# Shaping a nanobody against a YdhG-like protein

Our target was a bacterial YdhG-like domain-containing protein, and the site we will look at was a patch of helices with their adjoining loops.

Here is the target: MAENKNQPTSVSVLDYINAVEHQKRKSDALKLYAIFNSIMPEPAVLWGDSLIGYGSYHYKYDSGREGDFFLTGFAPRKQNLSVYIIPGFEQLSDLLNKLGKYKTGVSCLYINKLEDINLNILEKLIIESVNYMRENYENKV

And here is the starting nanobody: EVQLVESGGGLVQAGESLRLSCAASGSISTADFVGWYRQPPGKQREGVAAILLNGTTYYAESVKGRFAISKANAKNTVYLQMNSLRPEDTAVYYCKVVKGTTVYWGQGTQVTVSS

Modelled complex:
């Protein structure tokens, strides 16, 4: 019965972005929304309270735990923008060297403002990540 | 429900211009996203240009400075002005409208640019 913490909702993604109070963050989030919509054939969906996700895939661990998550996406945060690169960055170092000013976690890029990065490189990172996900996981419709 | 019909495609020479239109059967004034995509021969569909509800625009790097997206809410129509066309712009062009979680696509219009 218990589901994963973040689940898809019917909340308007654009209404969510427009409610962001920080003007620079809101402006950058709108730009990311346009970029992701141009890359992804799937629509943007708000997952949980704050994650703007595109597509979905099914995971199944050896323990038998399984669930769904989005293929890629972003979130406007209080301090920065998170961009979800689900496979991580091990095979992406050449692109990351060209990206600009950012920080990484396991599966996220953290970007203070989009003017700090090369958007063409960001698009390539997203495309590479999504291609990996589509090739290595069963995508849900 | 919204139906989309593209028009304005055709055969042109490199360096010329075309203006594509996408007529919507319903209101696009409240659409979260309207955009143009293209599918070149033998390639996957790719985004070209977009306009959000608040007027923010986005362009693929390959078309920046040459293409311009606009919409006329009173006519329920999205336009793509394509200037300085190149042979690599040859593709079927599609419009896309997003309202909430629903995505609408047109059937496409062919643009062919000869050298």
């Amino acid at each position: 019965m218990a589901e994963n913490k973040n689940q898809p909702t019917s909340v308007s993604v654009l209404d969510y972005i427009n409610a962001v109070e920080h003007q620079k963050r809101k402006s950058d989030a709108l730009k990311l929304y346009a970029i992701f919509n141009s890359i992804m054939p799937e629509p943007a969906v708000l997952w949980g309270d704050s994650l703007i996700g595109y597509g979905s895939y099914h995971y199944k661990y050896d323990s038998g735990r399984e669930g769904d998550f989005f293929l890629t996406g972003f979130a406007p945060r209080k301090q920065n923008l998170s961009v979800y690169i689900i496979p991580g960055f091990e095979q992406l170092s050449d692109l990351l060297n060209k990206l600009g000013k950012y920080k990484t976690g396991v599966s996220c890029l953290y970007i203070n403002k989009l003017e700090d990065i090369n958007l063409n490189i960001l698009e390539k990172l997203i495309i590479e990540s999504v291609n990996y996900m589509r090739e290595n996981y069963e995508n849900k419709v | 429900e919204v139906q989309l019909v593209e028009s304005g495609g055709g055969l042109v020479q490199a360096g010329e211009s075309l203006r594509l239109s996408c007529a919507a059967s319903g209101s696009i004034s409240t659409a979260d996203f309207v955009g143009w995509y293209r599918q070149p021969p033998g390639k996957q569909r790719e985004g070209v240009a977009a306009i959000l509800l608040n007027g923010t625009t986005y362009y693929a790097e390959s078309v920046k400075g040459r293409f311009a997206i606009s919409k006329a809410n009173a006519k329920n129509t999205v336009y793509l002005q394509m200037n300085s066309l190149r042979p690599e712009d040859t593709a079927v062009y599609y419009c896309k409208v997003v309202k909430g979680t629903t995505v609408y696509w047109g059937q496409g219009t062919q643009v062919t640019v000869s050298s």

Every structure and binding outcome here was computed; none was measured. Residues are numbered sequentially along each chain, without an antibody scheme. Each round altered the parent, meaning the best design so far.

## CDR2 and its neighbouring loops

Round one tried Y58W, which, per the model, probably impaired recognition of the target. This enlarged an aromatic side chain in CDR2, but neither version had a reliable pose, so contacts could not explain the result. The starting design remained the parent.

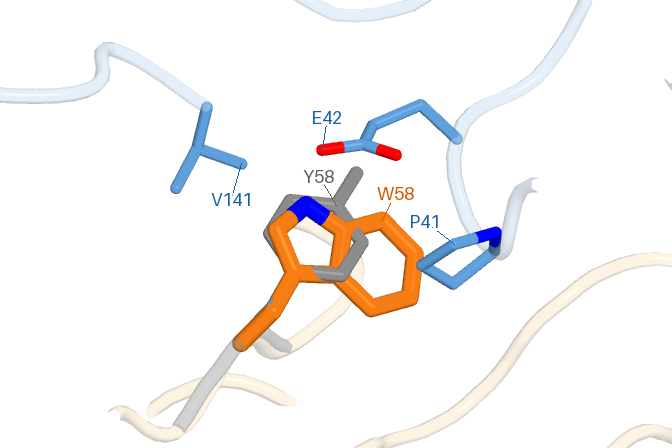
Y58W near target Pro41, Glu42 and Val141, with the old binder laid onto the new pose, the old side chain gray, the new one orange and target residues blue. Dashes in these pictures mark polar contacts in a single prediction; some don't hold up in repeat predictions, and the text doesn't count them.

Introduced together in round two, D32F, L53Y, Y58T and T101F were a setback for predicted binding. They put a new aromatic ring in each CDR and removed the one at position 58. The model still could not place the binder with confidence, and the changes were dropped.

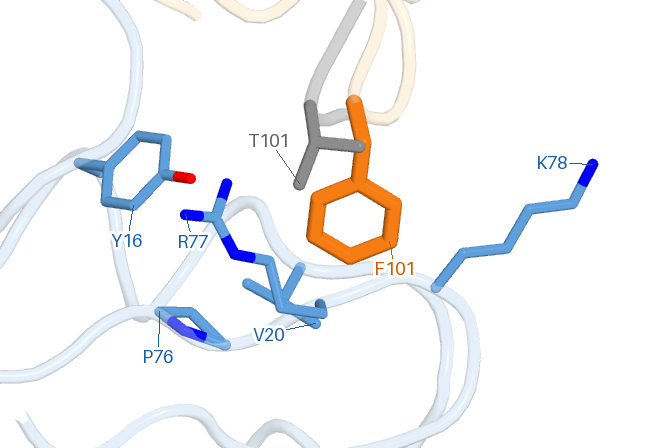
T101F near target Tyr16, Val20 and Arg77, with the old binder laid onto the new pose.

When round three made F33Y, T56E, V98Q and G100R, modelled affinity climbed, and a credible pose appeared. In CDR1, Tyr33 rested against target Asn37. In CDR3, Gln98 lay against target Pro43 and hydrogen-bonded to the backbone of Ala44, something valine's side chain cannot do. Binder Arg100 only grazed that alanine, and Glu56 found no lasting partner. We cannot divide the credit, and all four changes went forward.

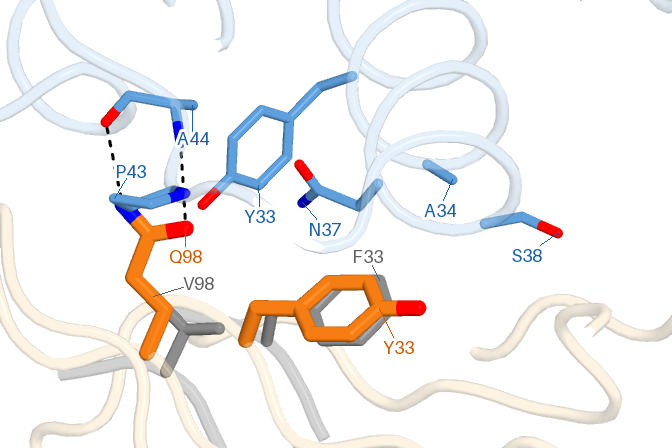
F33Y and V98Q with target Asn37, Ser38, Pro43 and Ala44.

In round four, Y33L with T101S probably impaired recognition, according to the model. The parent's Tyr33 had touched target Asn37, and its Thr101, in CDR3, had touched target Ser10. With smaller side chains at both places, the pose became uncertain again. Either loss might have mattered, and neither change was kept.

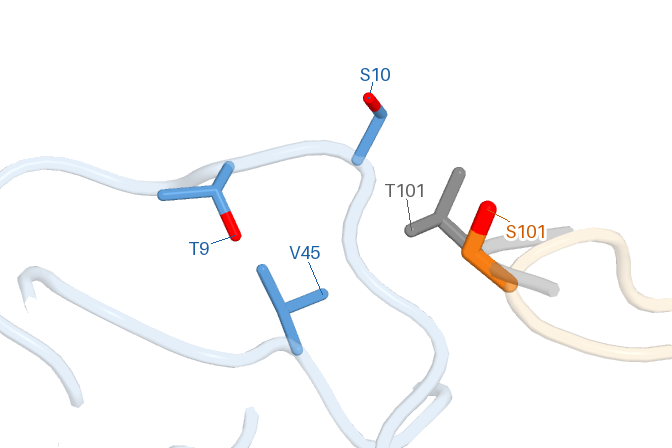
T101S beside target Thr9, Ser10 and Val45.

## Around target Asn37 and Ser38

Introduced in round five, V34M and Y58W were a large improvement for predicted binding. Binder Tyr58 had sat against target Lys31 and Ala34. The tryptophan instead covered target Ile35, Ser38 and Glu123, and hydrogen-bonded to that glutamate, as its ring NH is well suited to do. Elsewhere, binder Tyr33 gained hydrogen bonds to target Ser38 and the Asn37 backbone, and framework Tyr37 gained one to the Ser38 backbone.

Both changes were kept. You will remember that Y58W did poorly in round one, so its value may depend on the residues around it. Position 34 in CDR1 made no steady contact before or after, but the methionine could have helped indirectly.

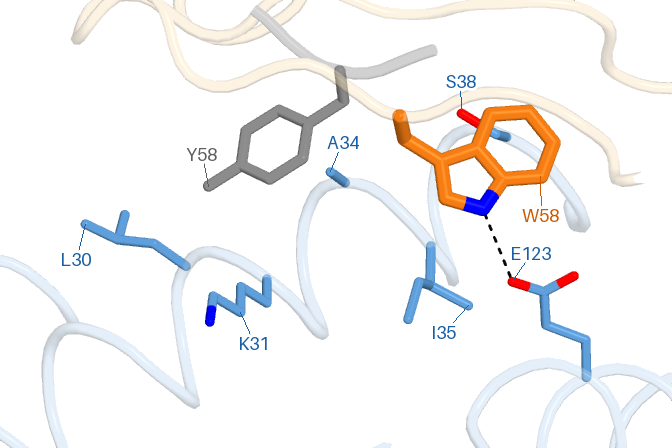
Y58W among target Lys31, Ala34, Ile35, Ser38 and Glu123.

With K96R in round six, computed affinity fell sharply. Lys96 in CDR3 had hydrogen-bonded to the target backbone at Asn37 and Met40, and arginine retained only the Asn37 bond. Although binder Trp58 picked up target Ala34, the bonds just gained by the binder's tyrosines disappeared. The charge was unchanged, so I would infer that lysine's compact tip fitted these carbonyls better than arginine's broad one. Lysine stayed.

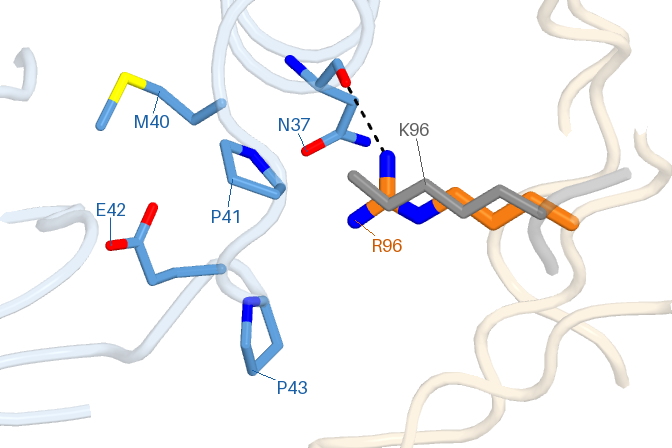
K96R with target Asn37, Met40, Pro41 and Glu42.

Round seven's Y33F, per the model, probably impaired recognition severely. Phenylalanine still leaned on target Asn37, but without the hydroxyl it lost the bonds to that residue's backbone and to Ser38. Binder Tyr37 also let go of the target backbone at Ser38 and Met40, suggesting that the hydroxyl steadied a wider network. The parent stood.

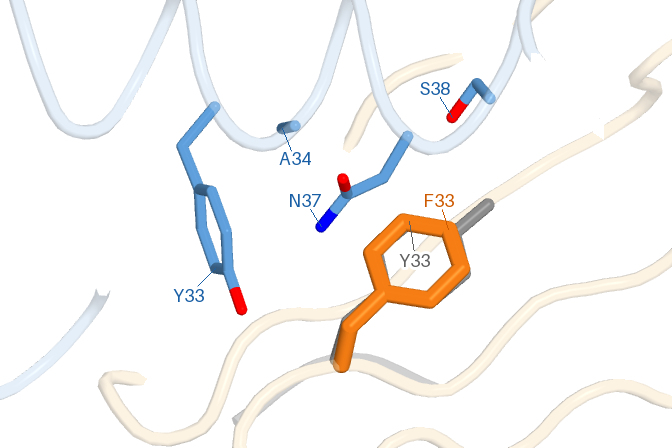
Binder change Y33F facing target Tyr33, Ala34, Asn37 and Ser38.

## The helix face and the proline loop

Brought in for round eight, L52I and V103K were a major setback for expected binding. Leu52 in CDR2 had nestled against target Leu30, Tyr33 and Ala34, while Val103 in CDR3 had met target Pro43. The variant had no dependable pose and was discarded. A charge beside the proline may have been unwelcome, or isoleucine's shape awkward; this round could not separate them.

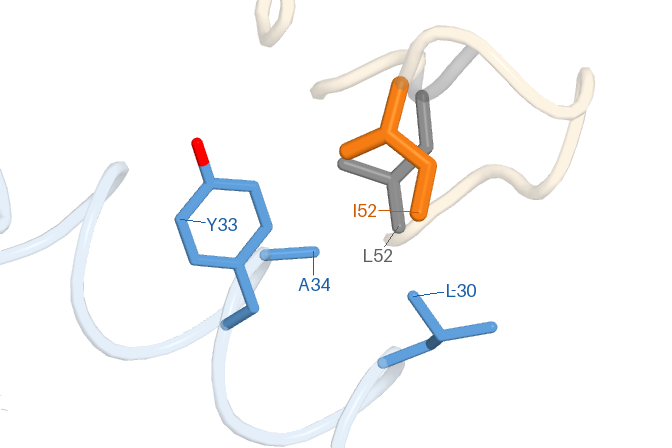
L52I beside target Leu30, Tyr33 and Ala34.

When K96L and Q98N were made in round nine, predicted affinity dropped steeply, and the binder could no longer be placed reliably. Leucine's side chain cannot supply lysine's bonds to target Asn37 and Met40. Asparagine keeps glutamine's amide, but may have been too short to reach past target Pro43 to the Ala44 backbone. Neither CDR3 change survived.

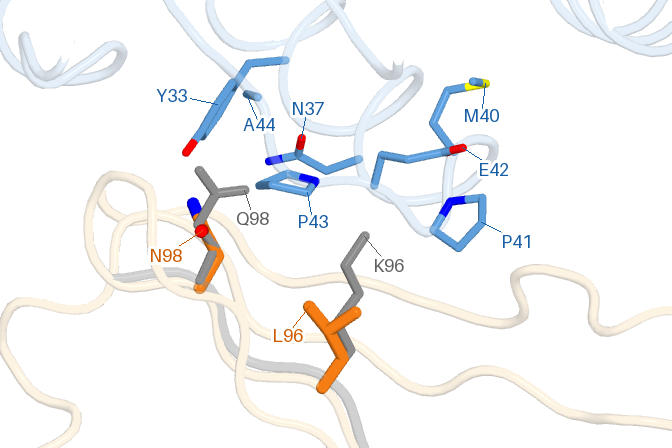
Q98N and K96L near target Asn37, Met40, Pro43 and Ala44, with the variant laid onto the earlier design's pose.

In round ten, the model indicated that L52V probably enhanced recognition. Valine held on to target Tyr33 and Ala34 and exchanged Leu30 for Leu14, while binder Trp58 added a contact with target Ala34. Perhaps the shorter hydrophobic side chain let CDR2 settle more snugly against the helices. This became the parent.

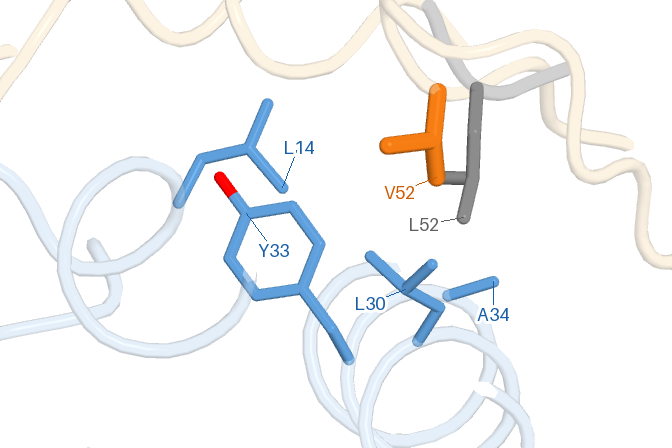
L52V among target Leu14, Leu30, Tyr33 and Ala34.

Introduced as a set in round eleven, Y33L, A50I, V52F and K96R were a large setback for modelled binding. Binder Leu33 still touched target Tyr33 and Asn37, but made no hydrogen bonds. In CDR2, Ile50 met target Asn37 where alanine had brushed Ser38, and both Phe52 and Leu53 lost target Leu14. Binder Arg96 bonded to the target backbone at Pro41 and Glu42 instead of Asn37 and Met40, and framework Tyr37 lost its bonds to Ser38 and Met40. No single change could be blamed, and none was retained.

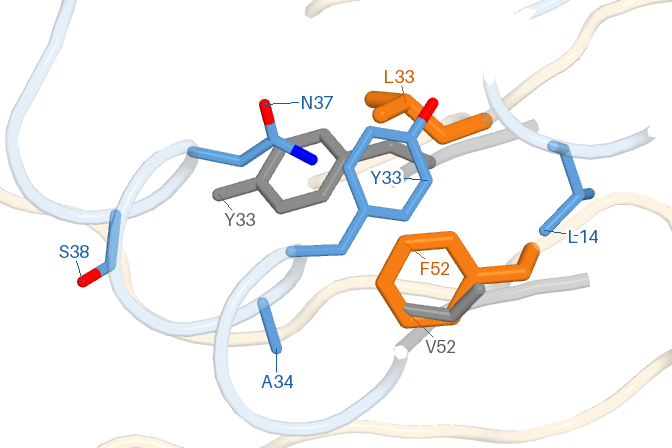
V52F and Y33L with target Leu14, Tyr33, Ala34, Asn37 and Ser38.

## The rim and the centre

With N54D in round twelve, computed affinity was essentially preserved. Both side chains lay against target Leu30, so this CDR2 contact apparently tolerated a negative charge on a residue of similar shape. The parent kept asparagine.

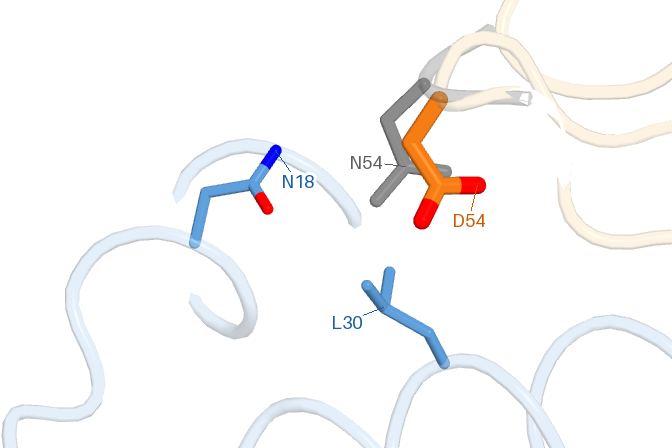
N54D near target Asn18 and Leu30.

Round thirteen made Y33F again, now alongside Val52, and per the model it probably impaired recognition greatly. The ring touched target Asn37 and Ser38 but no longer bonded to them. Binder Tyr37 lost its bond to target Ser38, and binder Val52 lost target Leu14. Binder Asp32 did reach target Tyr33, and binder Arg100 traded a bond to the target's Ser10 backbone for a salt bridge with Asp15, but these gains evidently did not compensate. Tyrosine stayed.

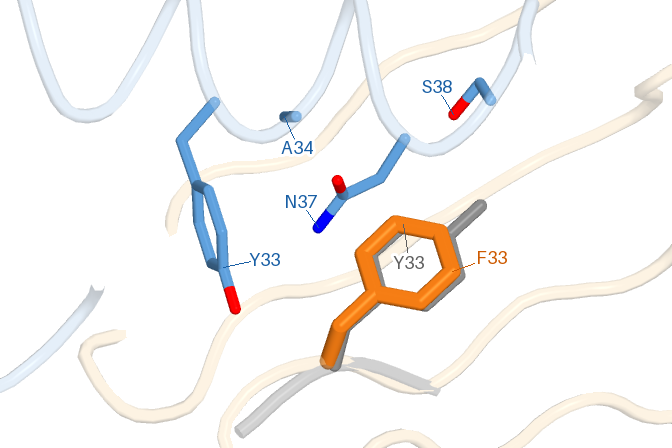
Binder change Y33F with target Tyr33, Ala34, Asn37 and Ser38.

Introduced in round fourteen, T102R was a roughly neutral change for predicted binding. Neither residue at this CDR3 position engaged the target steadily. Nearby, binder Arg100 again switched from target Ser10 to a salt bridge with Asp15, without evident benefit. The change was left behind.

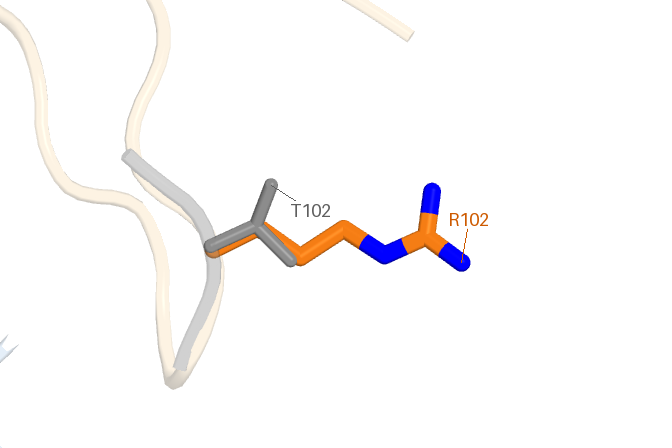
T102R, with no target residue close enough to draw.

When A31F was made in round fifteen, modelled affinity climbed. Neither alanine nor phenylalanine at this CDR1 position had a persistent target contact, so the contacts left the gain unexplained. The change was kept.

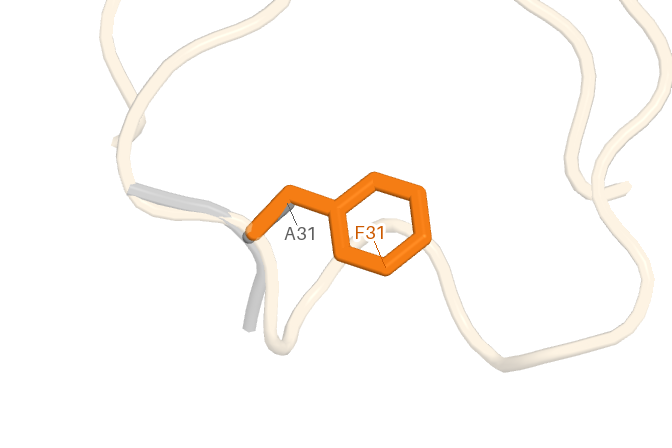
A31F, with no target residue near enough to show.

## The interface as a whole

That gave us the best design, carrying A31F, F33Y, V34M, L52V, T56E, Y58W, V98Q and G100R. It was predicted to bind far better than the start, through a confidently modelled interface.

Here is its sequence: EVQLVESGGGLVQAGESLRLSCAASGSISTFDYMGWYRQPPGKQREGVAAIVLNGETWYAESVKGRFAISKANAKNTVYLQMNSLRPEDTAVYYCKVQKRTTVYWGQGTQVTVSS

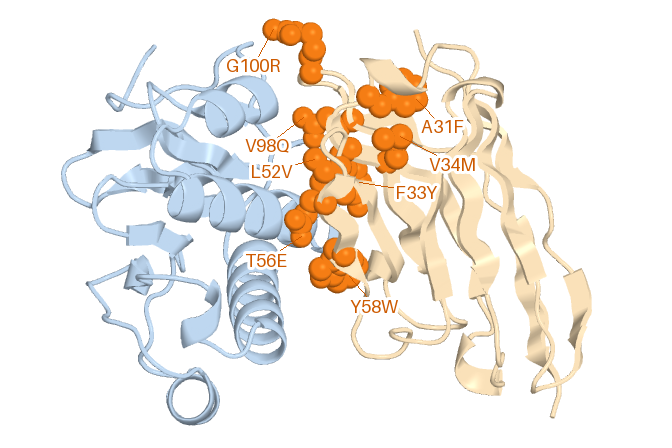
The final complex, with the target pale blue, the binder pale orange and side chains that differ from the start as orange spheres.

So what did this target want? The predictions favored hydrogen bonds to target Asn37, Ser38 and Met40, largely to backbone where a helix gave way to a loop. Binder Tyr33, Tyr37 and Lys96 supplied them, and single changes made the clearest case for tyrosine at 33 and lysine at 96.

Around that centre, they favored a small hydrophobic valine at binder position 52, against target Leu14, Tyr33 and Ala34. Binder Trp58, reaching target Glu123, and binder Gln98, reaching target Ala44, each combined packing with a hydrogen bond, though both were adopted alongside other changes. Binder Val103 and Trp105 offered nonpolar surfaces to target Pro43 and Pro41, but were never tested alone.

The predictions argued against removing the hydroxyl at binder position 33 or replacing Lys96, even with arginine, and added charge at 54 or 102 brought no clear gain. Near the central hydrogen bonds, even changes that looked conservative carried a large predicted cost.